Nanobody mutations against a bacterial PadR-family protein

The target is a bacterial protein containing the N-terminal domain of the PadR family of transcription regulators. Its site is mostly helical and mixes hydrophobic side chains with charged ones, among them several glutamates.

Target sequence: MRGFIQPRLLLLLAKKTSHGYELMEALRAIPGSENLSDPGMMYRTLRQLEEAEVLRSAWDTGGRGPARRVYELTKIGHEHLEVWVAEIRKTRTHLDKFLAEYESIAENRSVKRRKRG

Starting nanobody sequence: QVQLQESGGGLVQPGGSLRLSCAASGSDFSSYIMGWYRQAPGKQREQVATITILNRTDYADSVKGRFTISRDNAKNTVYLQMNSLKPEDTAVYYCNARLLTLNLRREESWGQGTQVTVSS

All structures and outcomes here come from comparing computationally predicted interfaces, and none is measured. Residues are numbered sequentially along each chain, not by an antibody scheme.

In the starting model, all three of the binder's CDR loops meet the target. In CDR1, I33 rests against target E79. In CDR2, T52 and the backbones of I53 and L54 hydrogen-bond to target E82, while D58 forms a salt bridge with target K75. In CDR3, L100, L102 and L104 cover target L49, A52, H80, V83, W84 and E87, and the arginines R98 and R106 pair with target E79 and E53, respectively. Every mutation is in the binder, and each mutant is compared with the baseline, the best design up to that point.

The first mutant combines D28E, L54I and R98M, and is strongly disfavored by the calculation. Binder position 28 has no lasting contact with either side chain. Isoleucine at 54 still touches target E82, but gives up leucine's backbone hydrogen bond to it and the contact with target V85. Methionine at 98 has no charge, and the salt bridge to target E79 disappears. Either loss could be costly, and this mutant cannot separate them.

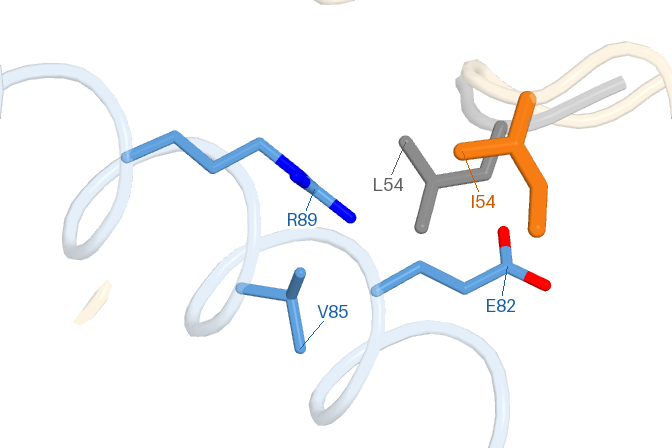
L54I beside target E82, V85 and R89, with the old side chain in gray, the new one in orange and target residues in blue. The close-ups each come from a single predicted structure, whose polar contacts are dashed; the text counts only contacts that most of the models share.

T52F, R56M and L104M together are predicted to weaken binding greatly. The mutant cannot be placed reliably on the target, so we can reason only from the old contacts. Phenylalanine lacks the hydroxyl that binder T52 offers target E82, and methionine at 56 removes a positive charge lying near target H78 and E82. At 104, a more flexible chain replaces the leucine against target L49, A52 and H80. Any of these may contribute.

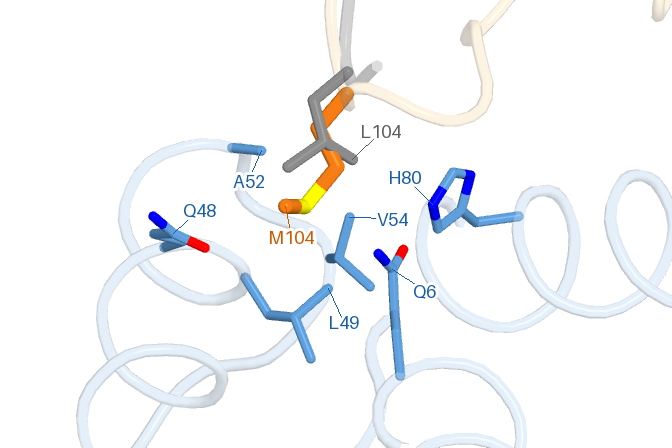
L104M among target Q48, L49, A52 and H80.

The calculation strongly disfavors I53R, a single mutation in CDR2. The original isoleucine lies against target E82 and V83, with its backbone hydrogen-bonded to E82. An arginine might seem a good partner for that glutamate, yet no dependable arrangement of the complex emerges. A reasonable inference is that the surface around target V83 suits a compact hydrophobic side chain better than a long, charged one.

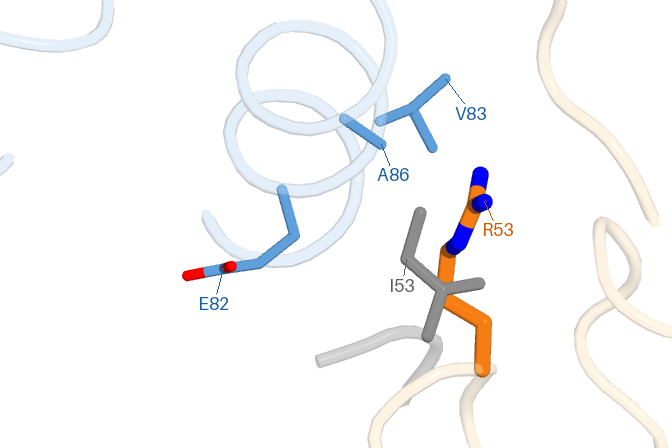
I53R beside target E82, V83 and A86.

At the neighboring position, L54F is predicted to strengthen binding. Phenylalanine keeps leucine's backbone hydrogen bond to target E82 and its packing against E82 and V85. Over in CDR3, binder L100 gains a backbone hydrogen bond to target H80. The broad ring may cover the helix more fully and settle the nanobody a little differently, although its own partners are unchanged. L54F is carried forward into the new baseline.

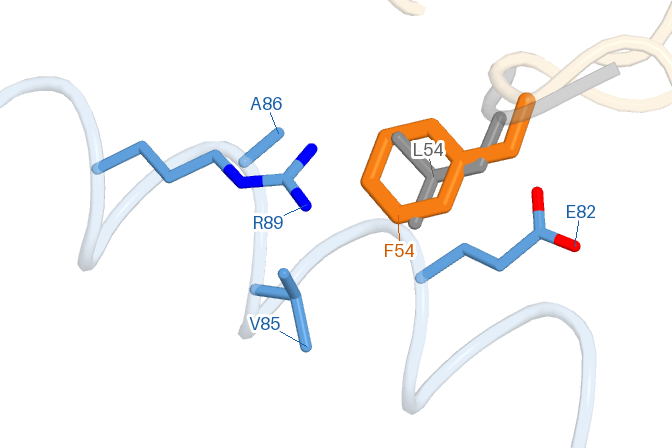
L54F beside target E82, V85, A86 and R89.

L102P, in CDR3, leaves predicted binding about the same. Proline touches target V83, W84 and E87 as leucine does, and adds a backbone hydrogen bond to target Q6. Its nonpolar ring apparently substitutes adequately, but an extra hydrogen bond need not bring a net gain. The baseline keeps L102.

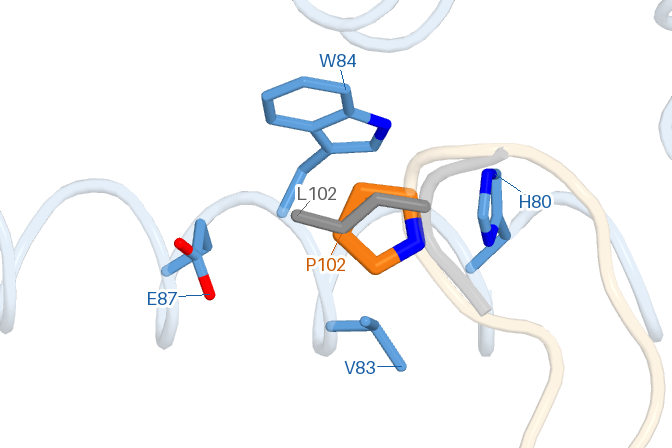
L102P beside target H80, V83, W84 and E87.

I53L is neither favored nor disfavored by the calculation. Leucine preserves the backbone hydrogen bond to target E82 and the packing against E82 and V83, while binder D28 picks up a salt bridge with target K90. Set beside I53R, this suggests that hydrophobic character matters more at position 53 than the exact branching. The baseline is unchanged.

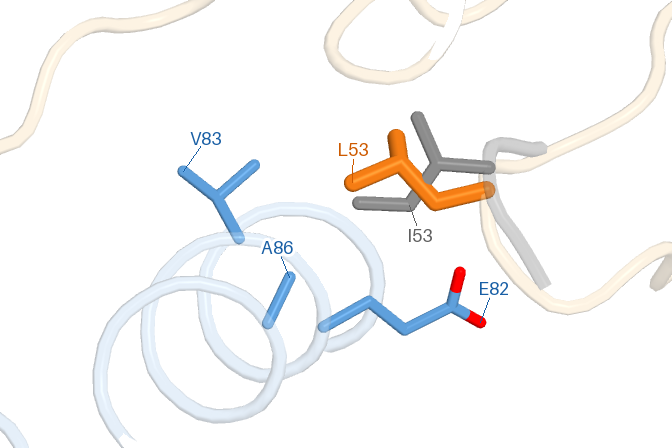
I53L beside target E82, V83 and A86.

The combination of T50R, L104K and R106K is predicted to weaken binding sharply, and its position on the target is uncertain. In the baseline, binder T50 only grazes target K75, so an arginine there could bring like charges together. Binder L104 nestles among target Q48, L49, A52 and H80, where a lysine might have to shed water without finding a countercharge. Lysine at 106 stays positive, but may not reproduce arginine's grip on both target E53 and the backbone of target A52. We cannot tell which matters most.

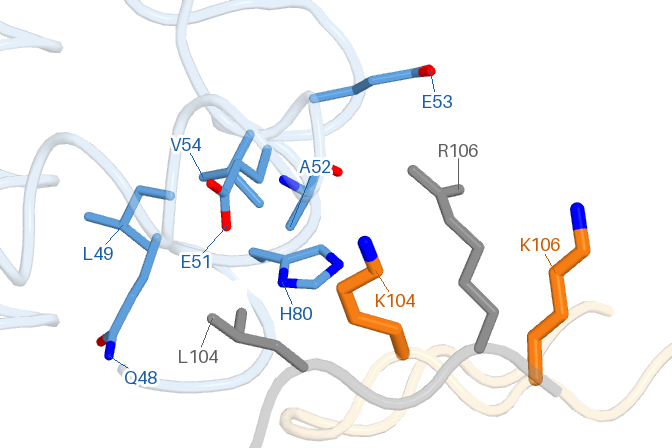
L104K and R106K near target Q48, L49, A52, E53 and H80.

Next comes L100Y, which the calculation strongly disfavors. Leucine sits against target H80 and makes a backbone hydrogen bond to it. Tyrosine loses both interactions, instead touching target I76 and E79 and hydrogen-bonding to E79. The larger side chain probably does not fit where leucine does, and its new contacts do not compensate.

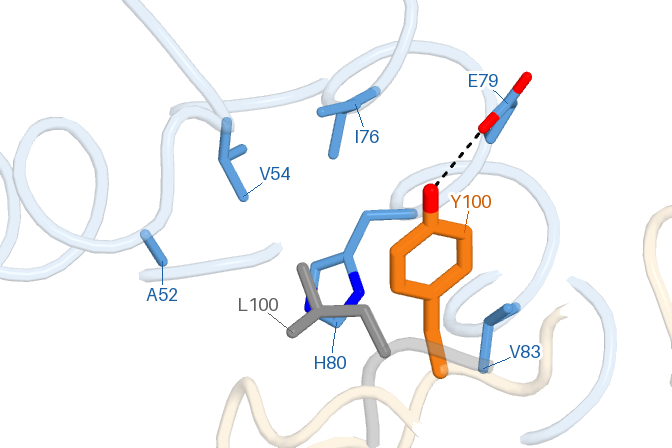
L100Y among target I76, E79, H80 and V83.

With F54V, binding is predicted to weaken greatly. Valine still meets target E82, but loses the backbone hydrogen bond and no longer reaches target V85. The effects spread: binder I53 loses its own backbone bond to target E82, and binder L102 leaves target V83 while gaining a backbone bond to target Q6. The local losses match those of isoleucine in the first mutant. Both residues branch at the beta carbon, which suggests that position 54 needs its bulk farther from the backbone, as in leucine or phenylalanine.

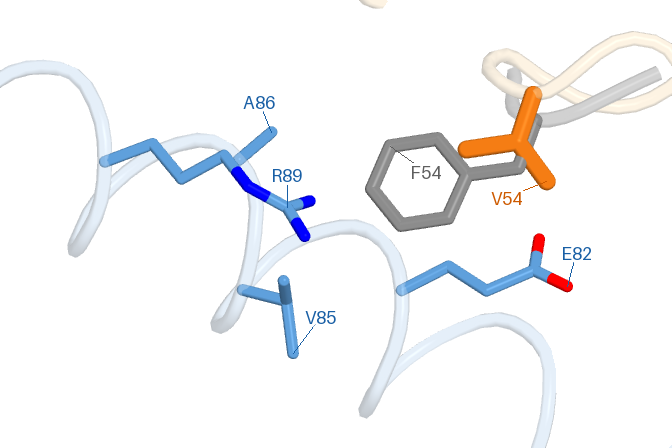
F54V beside target E82, V85, A86 and R89.

D28E on its own makes no appreciable difference to predicted binding, and is not kept. Neither aspartate nor the longer glutamate holds a consistent contact with the target here. Although the baseline now differs, this points to L54I, R98M or both as the source of the first mutant's decline.

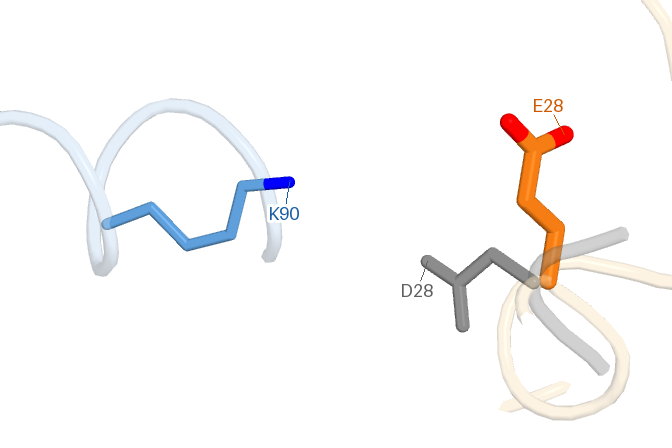
D28E shown with target K90.

A mutant carrying T52S, L102D and L104T is heavily disfavored by the calculation, with no trustworthy model of its contacts. Serine retains a hydroxyl that could serve target E82. Aspartate at 102, however, puts a negative charge where leucine lies against target V83, W84 and the acidic E87, and threonine at 104 offers less nonpolar surface to target L49 and A52. Loss of hydrophobic packing is a plausible explanation, though no mutation is isolated.

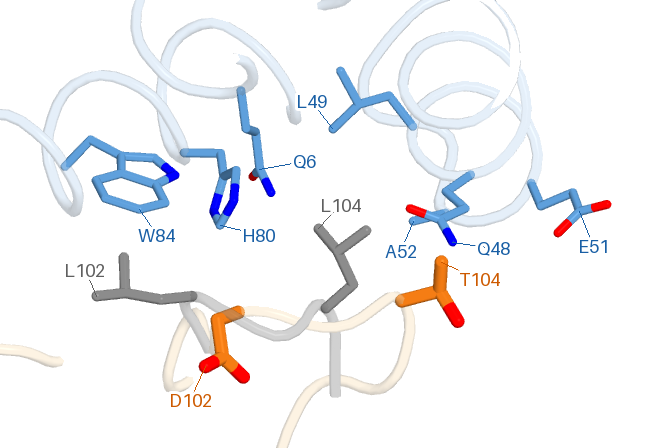
L102D and L104T, overlaid on the baseline's pose, near target L49, A52, H80 and W84.

Changing three CDR3 leucines at once, with L100D, L102I and L104E, is predicted to weaken binding severely. Again the complex has no reliable geometry. Isoleucine at 102 remains hydrophobic, but carboxylates now replace the leucines that cover target H80, L49 and A52. Burying these charges at a site already rich in glutamate is likely to be costly, although each mutation's share is unknown.

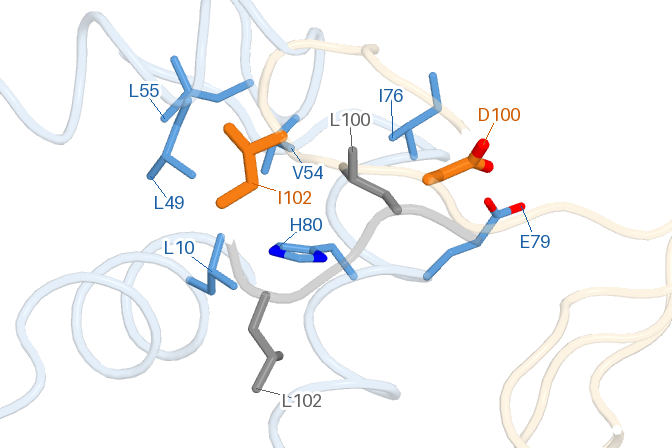
L102I and L100D, overlaid on the baseline's pose, near target L49, V54, I76, E79 and H80.

I33S, in CDR1, has essentially no effect on predicted binding. Isoleucine leans on target E79, whereas the small serine hardly reaches it. Binder T52 now comes into contact with that glutamate, perhaps making up for the loss. The baseline retains I33.

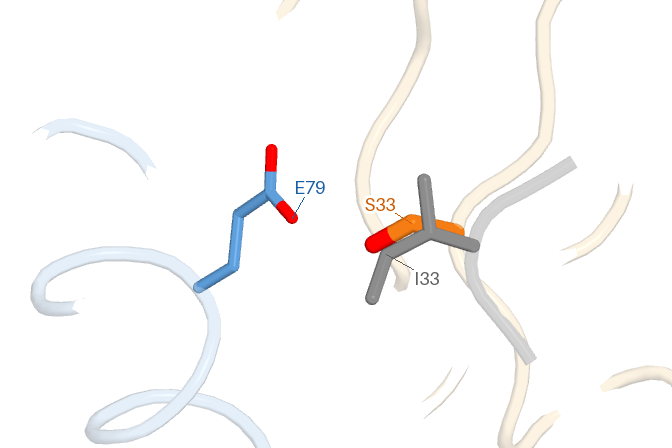
I33S beside target E79.

T52S, I53L and L99V together are favored by the calculation. Serine at 52 keeps the hydrogen bond to target E82 without threonine's packing against it. Leucine at 53 preserves the interactions with target E82 and V83, and valine at 99 touches target V83 as leucine does. Binder D28 gains a salt bridge to target K90, but this also appears with I53L alone, which brings no benefit. The contacts therefore do not clearly explain the gain. All three mutations join L54F in the baseline.

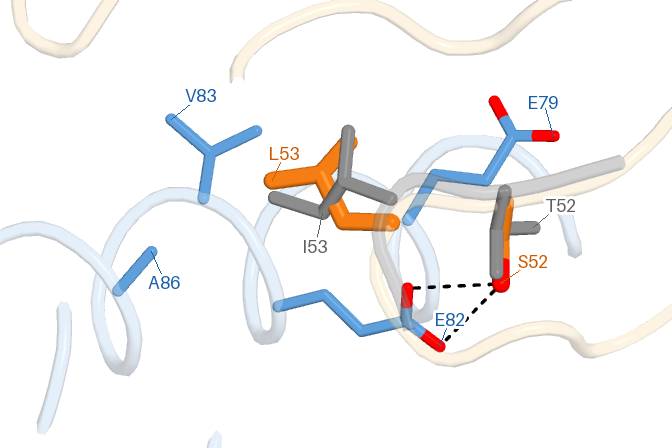
I53L and T52S beside target E79, E82, V83 and A86.

Back in CDR3, L100F is predicted to weaken binding greatly. Phenylalanine keeps leucine's packing and backbone hydrogen bond with target H80, and also reaches target A52, V54 and I76, so lost contacts do not account for the result. Since tyrosine is disfavored here too, an aromatic ring may be too bulky or rigid to fit without strain.

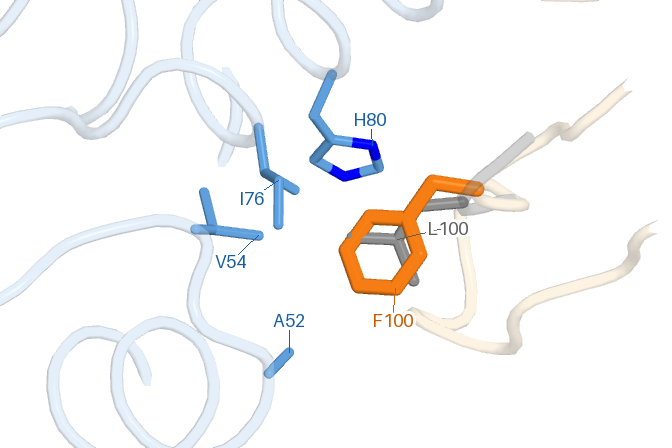
L100F among target A52, V54, I76 and H80.

S31G leaves predicted binding essentially unchanged. This CDR1 serine only brushes target K90, and glycine makes no persistent contact, so there seems to be little to lose. The baseline keeps S31.

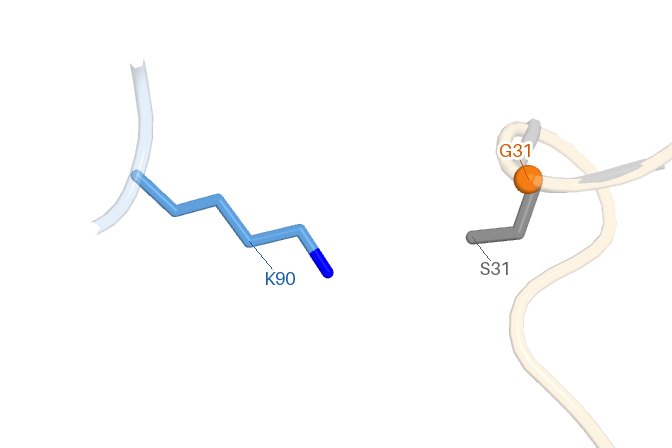
S31G shown with target K90.

The best design overall carries T52S, I53L, L54F and L99V. The calculation strongly favors it over the starting nanobody, and its interface is predicted with confidence.

Final nanobody sequence: QVQLQESGGGLVQPGGSLRLSCAASGSDFSSYIMGWYRQAPGKQREQVATISLFNRTDYADSVKGRFTISRDNAKNTVYLQMNSLKPEDTAVYYCNARVLTLNLRREESWGQGTQVTVSS

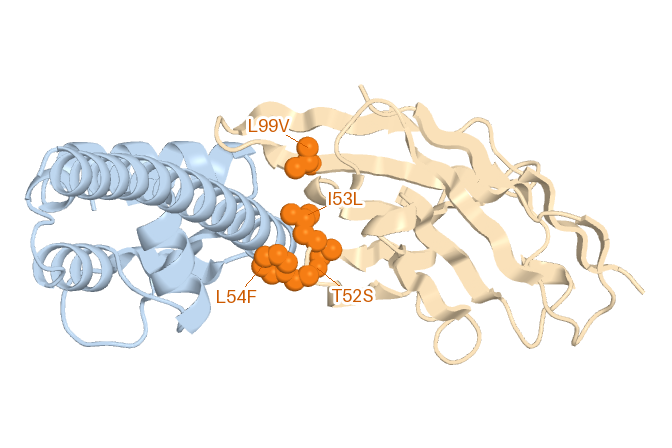
The whole final complex, with the target in pale blue, the binder in pale orange and the side chains that differ from the start as orange spheres.

Against this target, the predictions favor a CDR2 gathered around target E82. That means a small hydroxyl-bearing side chain at binder position 52, leucine or isoleucine at 53 against target V83, and phenylalanine at 54 reaching target V85, with the backbone hydrogen bonds from 53 and 54 intact. In CDR3 they favor nonpolar, nonaromatic side chains: valine or leucine at 99, leucine at 100 against target H80, leucine or proline at 102 over target V83 and W84, and leucine at 104 against target L49 and A52.

Around this core, binder D28, R56, D58, R98 and R106 form salt bridges with target K90, E82, K75, E79 and E53, respectively, although no mutant removes one of these charges alone. Binder positions 31 and 33 tolerate smaller residues. The predictions argue against arginine at 53, beta-branching at 54 and aromatic rings at 100. On the less direct evidence of combined mutations, they also favor keeping charged and polar side chains away from positions 100, 102 and 104.